A loop tyrosine, flanked in sequence by a proline and a glutamate, is the most distinctive residue of this site on the divalent-cation tolerance protein CutA from an unclassified Candidatus Micrarchaeota. The binder is an antibody Fv whose light chain covers that tyrosine and nearby strands, while its heavy chain lies mostly against helices. All structures and binding effects described here are computed predictions, not experimental findings.

Target: MLLIFSTFPSKKEAEAPAENAVKKGLAKCANIFPCSSIYKWKGKIQNEKEWVLELKASEKKYAEIESLLLKSHPYELPAIYAIKAERISGKFNAWIRD

Starting design: VH: QVQLVQSGAEVKKPGSSVKVSCKASGYTLSGDLLHWVRQAPGQGLEWIGWIYALLDFTEYNEKFKGKATITADESTNTAYMELSSLRSEDTAVYYCARDLDKKGLRYWGQGTLVTVSS VL: DIQMTQSPSTLSASVGDRVTITCRSSQSIYHYRRGNRLEWYQQKPGKAPKLLIYKISNLASGVPARFSGSGSGTEFTLTISSLQPDDFATYYCFQTYSKPFTFGQGTKVEVK

The predicted pose of the binder on its target:
């Protein structure tokens, strides 16, 4: 199972690809949560509210999910990355792989 | 060469529906975003929505949710837009347009006039 | 929704004139990460719109160098340095900063 992450400037902009990914079976579920983002851009420190999209999907779906996020993302250089789950409960893993 | 060829003009009665086609040639439609835009007679342009056909991802201008349904058929390299419950204010020219890597709407179909008359 | 307001609505000009069209957004459409999300289109009667400028100031392929775009924040301009007969048309600005994407109401450039 992969956890696939991307950050968005608004909740609605995160919700659109999340709903599509779940509807199409690319991901089994999506979590969306607010965060404070601190980063340097053009020499200035930025402090902005963002929304993290976390998609739970099989490894086979990564390329399609990345394509969806790249095409739909409002940012020119979006953060998109994945983390592999080390351990997964059996019933949950079966549902992700179904 | 890249082309978008739309279906011909339609005259419809109020309450009916219409399905406009947009056939792509010279590229694979599913790999890019395709937008739909309308222009009522003597009026400006309005964005309706888009489709990423590869993954059947659509987004709509809220004004057109429930009115417009955007789909695509990858096997025929053709996108569609269906308008339901037609009213006289739906009379417009409808365009499809290819979004080239977020660098603007570079290629446009010729437009399809939909006339809704009582 | 972001409203785009163009001025003037109609402009009478002669071949050789410098033409400037203004587009104003109801809120700033600049963000460090979203980039420059303003485009200009030309449309002639009975024809589809044609892309002129993308990302505020980038000239689209095949568009003559007499066209230029500028602006930031809430105010954007399209300039035609020396109007040609082919340039009599209606011009639209278009923002793709935030959904729904919106056009300006248009500026008709007509012969004086």
């Amino acid at each position: 199972m992969l956890l696939i992450f991307s950050t968005f400037p608004s909740k609605k902009e995160a919700e659109a690809p999340a709903e599509n990914a779940v509807k199409k079976g690319l991901a089994k579920c999506a979590n969306i949560f607010p965060c404070s983002s601190i980063y340097k851009w053009k020499g200035k420190i930025q402090n902005e509210k963002e929304w993290v999209l976390e998609l739970k999907a099989s490894e086979k779906k990564y390329a399609e999910i990345e394509s969806l996020l790249l095409k739909s993302h409002p940012y020119e250089l979006p953060a998109i990355y994945a983390i592999k789950a080390e351990r997964i409960s059996g019933k949950f893993n079966a549902w992700i792989r179904d | 060469q890249v082309q978008l060829v739309q279906s011909g003009a339609e005259v419809k009665k109020p309450g009916s529906s219409v399905k406009v086609s947009c056939k792509a040639s010279g590229y694979t439609l599913s790999g890019d975003l395709l937008h739909w835009v309308r222009q009522a007679p003597g009026q400006g342009l309005e964005w309706i929505g888009w489709i990423y056909a590869l993954l059947d991802f659509t987004e709509y201008n809220e004004k057109f949710k429930g009115k417009a349904t955007i789909t695509a058929d990858e096997s025929t390299n053709t996108a569609y837009m269906e308008l339901s419950s037609l009213r006289s204010e739906d009379t417009a020219v409808y365009y499809c347009a290819r979004d080239l890597d977020k660098k603007g709407l570079r290629y446009w179909g010729q437009g399809t006039l939909v006339t809704v008359s009582s | 929704d972001i409203q785009m307001t163009q001025s003037p609505s109609t402009l009478s000009a002669s071949v050789g004139d410098r033409v400037t069209i203004t587009c104003r957004s109801s809120q700033s459409i600049y963000h460090y990460r979203r980039g420059n999300r303003l485009e200009w289109y030309q449309q002639k009667p009975g024809k589809a719109p044609k892309l002129l400028i993308y990302k505020i100031s980038n000239l689209a392929s095949g568009v003559p160098a007499r066209f230029s775009g500028s602006g930031s924040g809430t105010e954007f301009t399209l300039t035609i340095s020396s109007l040609q007969p082919d340039d009599f048309a209606t011009y639209y600005c278009f923002q793709t900063y935030s959904k729904p994407f919106t056009f300006g109401q248009g500026t008709k450039v007509e012969v004086k």

Numbering is sequential along each chain rather than by an antibody scheme, and the target's tyrosine is Y75. Each trial is compared with the parent, meaning the best design so far.

## Trial 1: heavy-chain Y52P

Heavy-chain Y52P, in CDR-H2, scores far below the parent. The original tyrosine hydrogen-bonds to target S67 and rests against target K71, both in a helix, whereas the variant cannot be placed reliably. Proline has neither the hydroxyl nor the aromatic ring, and its constrained backbone may also distort the loop.

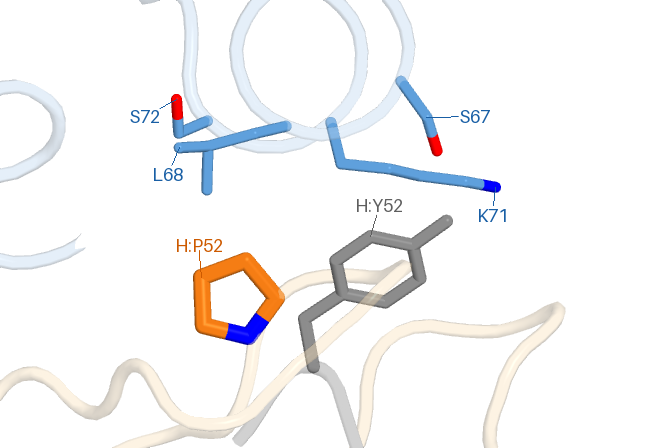
Heavy-chain Y52P is laid onto the parent's pose, with the old side chain in gray, the new one in orange, and target S67, L68, K71 and S72 in blue. Dashes in these pictures mark polar contacts in a single prediction; the text follows the consensus of the predictions, so the two can differ.

## Trial 2: heavy-chain G31N

Heavy-chain G31N, in CDR-H1, leaves predicted binding about the same, and the parent stays. Both residues hydrogen-bond to target K71 through their backbone, which probably explains why adding a side chain matters little.

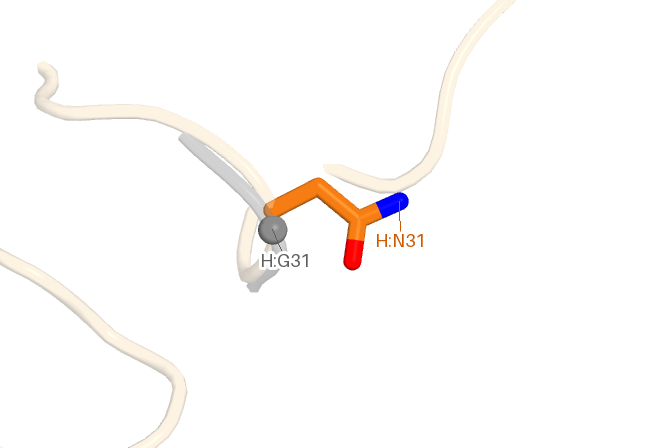
Heavy-chain G31N is shown, with no target residue near enough to draw.

## Trial 3: light-chain R37H

Light-chain R37H, in CDR-L1, scores about level with the parent and is not kept. Arginine donates a hydrogen bond to the backbone of target P74, while histidine only grazes target E76. Elsewhere, heavy-chain K102 gains contact with target K71 and light-chain Y32 with target E48, though heavy-chain F57 loses target P17. These shifts may roughly cancel.

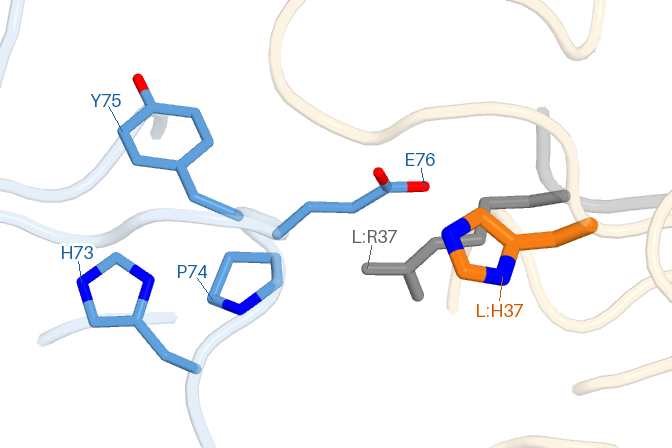
Light-chain R37H appears beside target H73, P74, Y75 and E76.

## Trial 4: CDR-H2 and CDR-L1

With heavy-chain T58V and light-chain Y32P+R33K+R34I, the modelled interface improves, and this becomes the parent. Heavy-chain position 58 has no consistent target contact before or after. Light-chain P32 still sits against target W41 but gives up Q46.

Light-chain K33 does what the arginine does: it lies against target Y39 and Y75, forms a salt bridge with E50, and pairs backbone to backbone with E76. Light-chain I34 keeps target P9 and Y75, whose rings plausibly suit a hydrophobic side chain, but loses the salt bridge to E13. Light-chain K99 now pairs with that glutamate, and light-chain Y30 gains a hydrogen bond to target W41. Since the replacements arrive together, none can take the credit alone.

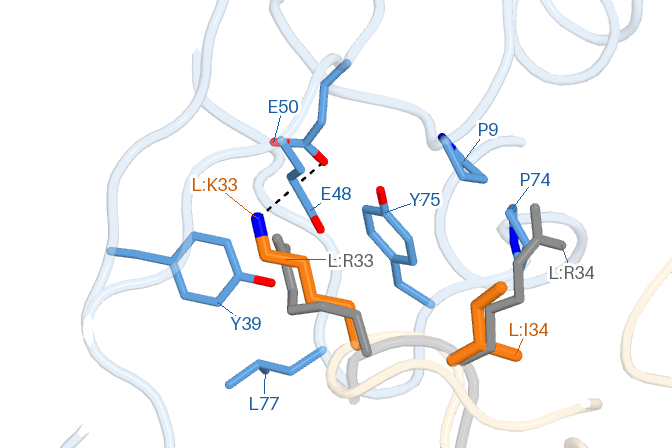
Light-chain R33K+R34I is shown among target residues including P9, Y39, E50 and Y75.

## Trial 5: replacements that alter charge

Heavy-chain D56T+K102S with light-chain Y30E+K33S is expected to be a far weaker binder, and no dependable pose emerges. In the parent, heavy-chain D56 meets target N20 and K24, and heavy-chain K102, in CDR-H3, hydrogen-bonds to the backbone of target H73. Serine at light-chain 33 lacks the length to cover the target's tyrosines and the charge to pair with E50, while glutamate at light-chain 30 replaces a partner of target W41. Any of these could contribute.

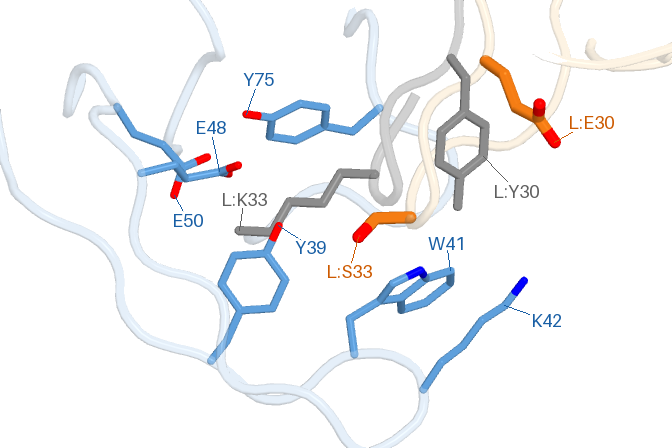
Light-chain Y30E+K33S is laid onto the parent's pose near target Y39, W41, K42, E48, E50 and Y75.

## Trial 6: the heavy-chain loops and CDR-L1

The combination of heavy-chain G31A+Y52Q+K102H and light-chain K33M is far inferior by the score. Its placement is too uncertain to read contacts from. Methionine is about as long as lysine but cannot form the salt bridge with target E50, and glutamine removes the ring that lies against target L68 and K71. Both are plausible costs, though neither is isolated here.

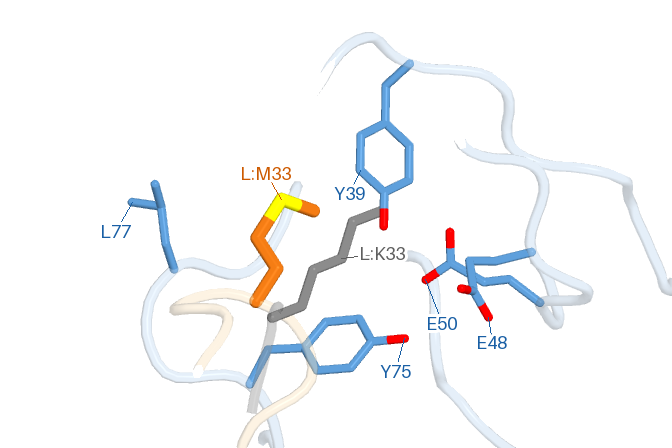
Light-chain K33M is shown with target Y39, E48, E50, Y75 and L77.

## Trial 7: CDR-H1, CDR-H2 and CDR-L1

Heavy-chain D32S+D56T with light-chain I34L+R37Y is predicted to weaken binding greatly, and again there is no trustworthy pose. The parent has salt bridges from heavy-chain D32 to target K71 and from light-chain R37 to target E76. Neutral replacements cannot keep them, which may matter, but the effects of the threonine and leucine cannot be separated out.

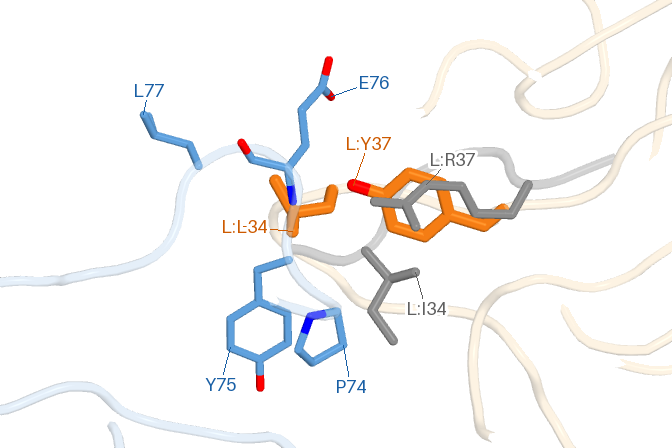
Light-chain I34L+R37Y appears beside target P74, Y75, E76 and L77.

## Trial 8: light-chain I34T

With light-chain I34T, in CDR-L1, the modelled interface deteriorates. Isoleucine fits against target P9 and Y75, whereas threonine only brushes P74, Y75 and E76. Threonine is also beta-branched, but smaller and more polar. The starting arginine reaches the same two rings as isoleucine, so the likely requirement is enough nonpolar length to cover them.

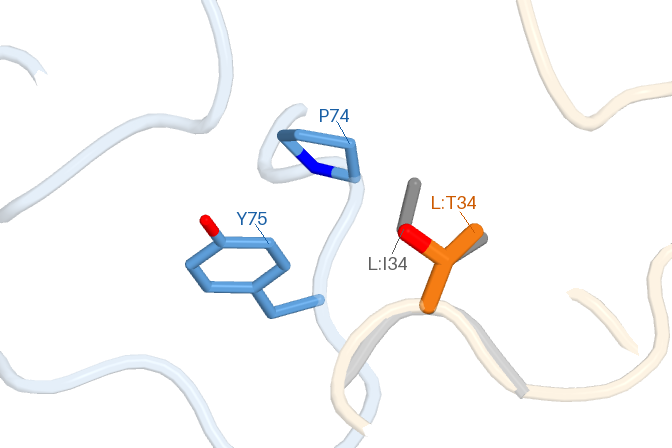
Light-chain I34T is shown next to target P74 and Y75.

## Trial 9: light-chain H31D

Light-chain H31D, in the same loop, scores below the parent. Histidine hydrogen-bonds to target E48, on a strand, and leans on target Y75. Aspartate keeps neither interaction and puts a negative charge beside that glutamate, so repulsion probably adds to the loss. Heavy-chain E59 also comes close to target E13, another pairing of like charges.

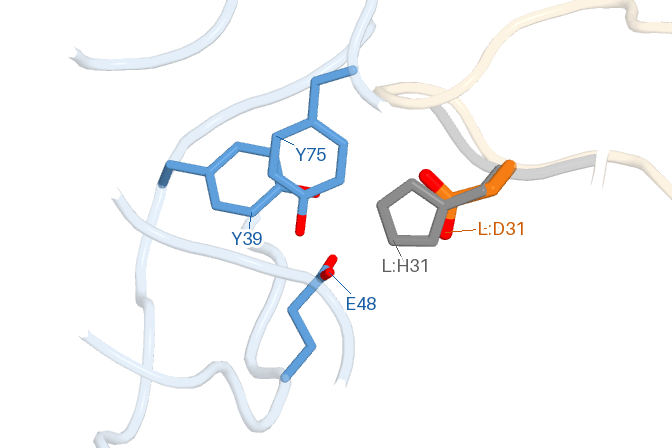
Light-chain H31D is shown with target Y39, E48 and Y75.

## Trial 10: CDR-H1, CDR-H3 and CDR-L1

Combining heavy-chain L33E+K102V with light-chain H31Y+K33I is expected to give a much weaker binder. No reliable pose is found, so the explanation rests on chemistry. Valine cannot reproduce lysine's hydrogen bond to target H73, isoleucine offers no charge to target E50, and tyrosine may be too bulky beside target E48. Heavy-chain L33 makes only glancing contact with target K71 in the parent.

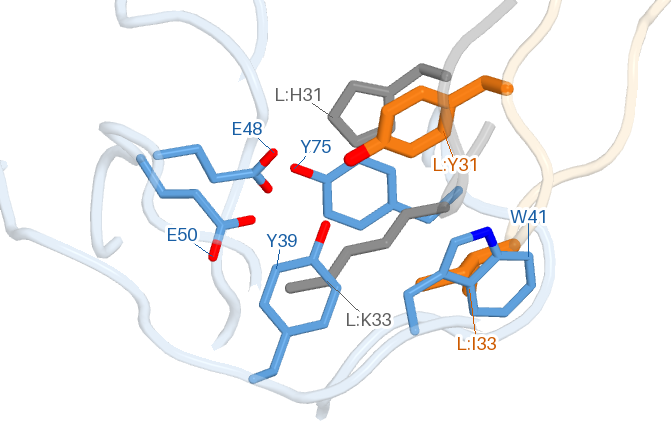
Light-chain H31Y+K33I is laid onto the parent's pose beside target Y39, W41, E48, E50 and Y75.

## Trial 11: CDR-H1, CDR-L1 and CDR-L3

Heavy-chain G31Y with light-chain P32Y+R37N+K99R scores far below the parent. Light-chain Y32 actually touches more than proline does, adding target Y39, Q46 and E48 to W41. Light-chain R99 keeps the salt bridge to target E13, and heavy-chain Y31 keeps the backbone bond to target K71.

However, light-chain N37 loses target P74 and E76, and CDR-H2 loses contacts with target P17, N20 and L68. These losses may outweigh the gains, but the contacts do not clearly explain so large a drop.

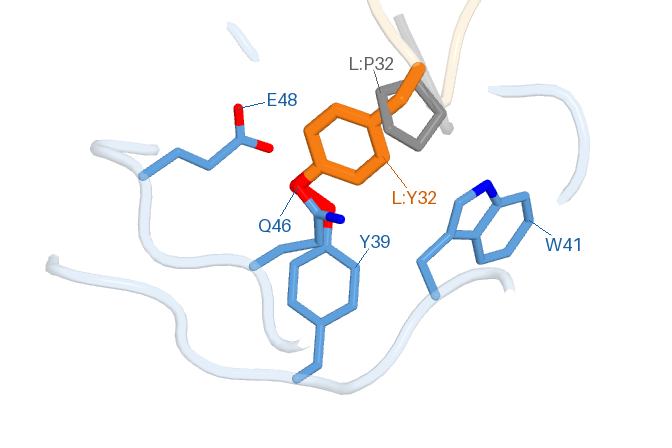
Light-chain P32Y appears with target Y39, W41, Q46 and E48.

## Trial 12: heavy-chain L55F

Heavy-chain L55F, in CDR-H2, is predicted to strengthen binding and is carried forward in the new parent. Phenylalanine keeps leucine's backbone hydrogen bond to target N20 and its packing against L26, E64 and L68, and also reaches S67. The larger ring probably fills this partly hydrophobic patch more completely.

The neighbours adjust too. Heavy-chain L33 settles against target K71, and heavy-chain Y52 rests on target S67, moving its hydrogen bond to that residue's backbone. The backbone bonds from heavy-chain G31 and D56 are lost.

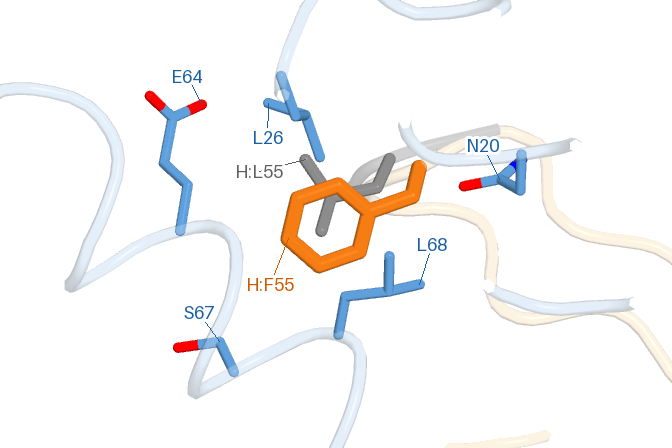
Heavy-chain L55F is shown among target N20, L26, E64, S67 and L68.

## Trial 13: restoring starting residues

Heavy-chain F55L with light-chain P32Y+K33R+I34R is much inferior to the parent by the score. Leucine gives up target S67 and light-chain R33 no longer lies against target Y39, although light-chain R34 regains the salt bridge to target E13. This variant is simply the starting design plus heavy-chain T58V, so that replacement alone does not sustain the predicted gains.

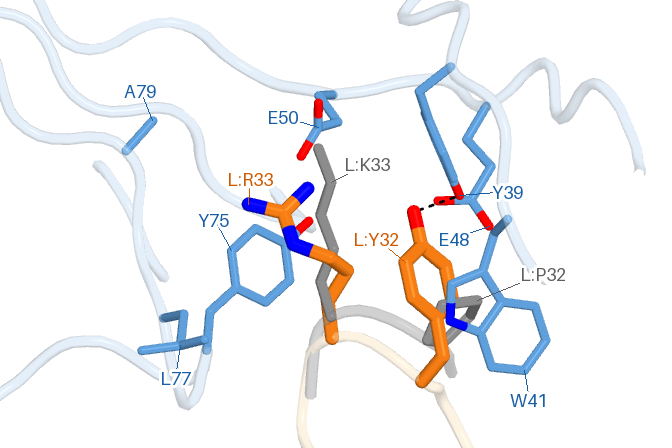
Light-chain P32Y+K33R is shown near target residues including Y39, W41, E48, E50 and Y75.

## Trial 14: heavy-chain G31K

Heavy-chain G31K, in CDR-H1, makes no appreciable difference to predicted binding and is not adopted. Glycine and lysine both only skim target K71. As with asparagine earlier, the side chain seems to find little to interact with.

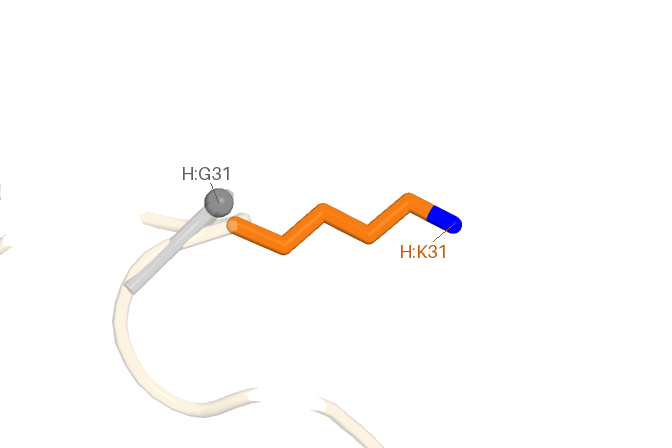
Heavy-chain G31K is shown, with no target residue within drawing distance.

## Trial 15: heavy-chain Y52V

The modelled interface deteriorates with heavy-chain Y52V, in CDR-H2. Valine still touches target K71 but loses the packing against S67 and L68 and the hydrogen bond to the S67 backbone. Target K71 also loses its salt bridge with heavy-chain D32 and its contact with heavy-chain L33. The tyrosine may therefore both span the helix and hold the lysine in place, which would fit the proline result too.

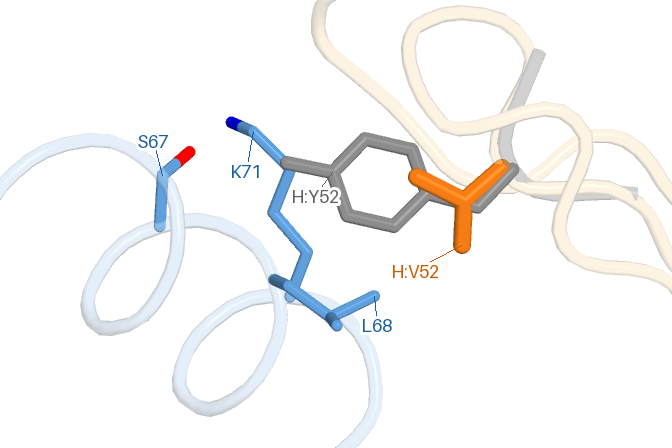
Heavy-chain Y52V appears beside target S67, L68 and K71.

## Trial 16: CDR-H1 and CDR-L1

Heavy-chain L33R with light-chain Y30L+G35N+R37G is predicted to weaken binding sharply. Heavy-chain R33 trades packing against target K71 for a hydrogen bond to its backbone, and light-chain N35 gains firmer contact with target E76. Light-chain L30 touches target W41 without tyrosine's hydrogen bond, and light-chain G37 loses both of arginine's partners. Light-chain I34 also leaves target P9, and heavy-chain Y52 leaves target S67. Removing one glycine and adding another may reshape CDR-L1, but no single cause is established.

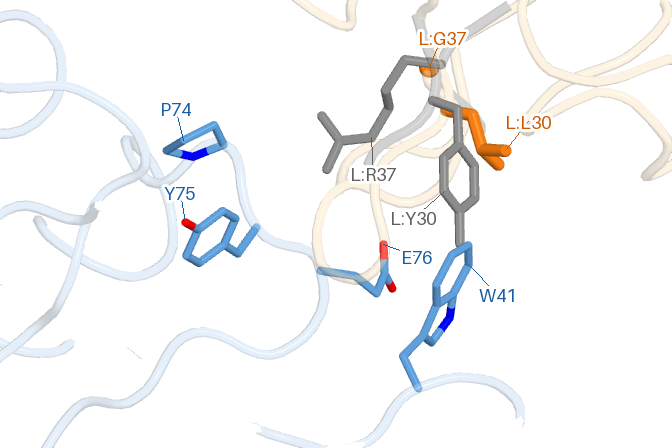
Light-chain Y30L+R37G is shown with target W41, P74, Y75 and E76.

## The best design and what the target wants

The best design comes from trial 12 and scores far above the start, with a confidently predicted interface. It carries heavy-chain L55F+T58V and light-chain Y32P+R33K+R34I.

Final design: VH: QVQLVQSGAEVKKPGSSVKVSCKASGYTLSGDLLHWVRQAPGQGLEWIGWIYALFDFVEYNEKFKGKATITADESTNTAYMELSSLRSEDTAVYYCARDLDKKGLRYWGQGTLVTVSS VL: DIQMTQSPSTLSASVGDRVTITCRSSQSIYHPKIGNRLEWYQQKPGKAPKLLIYKISNLASGVPARFSGSGSGTEFTLTISSLQPDDFATYYCFQTYSKPFTFGQGTKVEVK

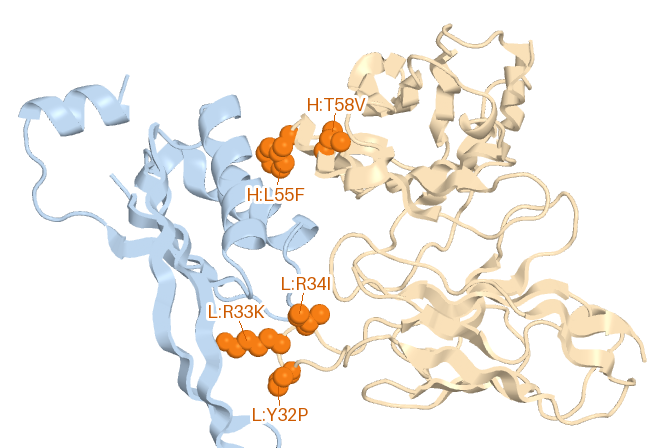
The whole final complex shows the target in pale blue, the binder in pale orange, and side chains that differ from the start as orange spheres.

On the target's helices, the predictions favor aromatic side chains: heavy-chain Y52 across S67, L68 and K71, and heavy-chain F55 against E64, S67, L68 and the nearby loop residue L26. Single replacements support both. Heavy-chain F57 adds packing and heavy-chain D32 pairs with target K71, though neither is tested alone. Heavy-chain position 31 accepts asparagine or lysine without benefit.

Around target Y75, they favor a hydrogen-bonding partner for E48, such as histidine, at light-chain 31, and a sizeable hydrophobic side chain at light-chain 34. A long, positive residue at light-chain 33 appears to suit target Y39, Y75 and E50. Every variant lacking that charge scores far lower, but each also replaces heavy-chain K102, among other residues. Light-chain R37, K55 and K99 complement target E76 and E13, although histidine at light-chain 37 is tolerated in the starting design.

The predictions argue against an acid beside target E48, a small polar residue over target P9 and Y75, and proline or valine in place of heavy-chain Y52. They also disfavor the combinations tried here that remove several salt bridges or hydrogen bonds at once.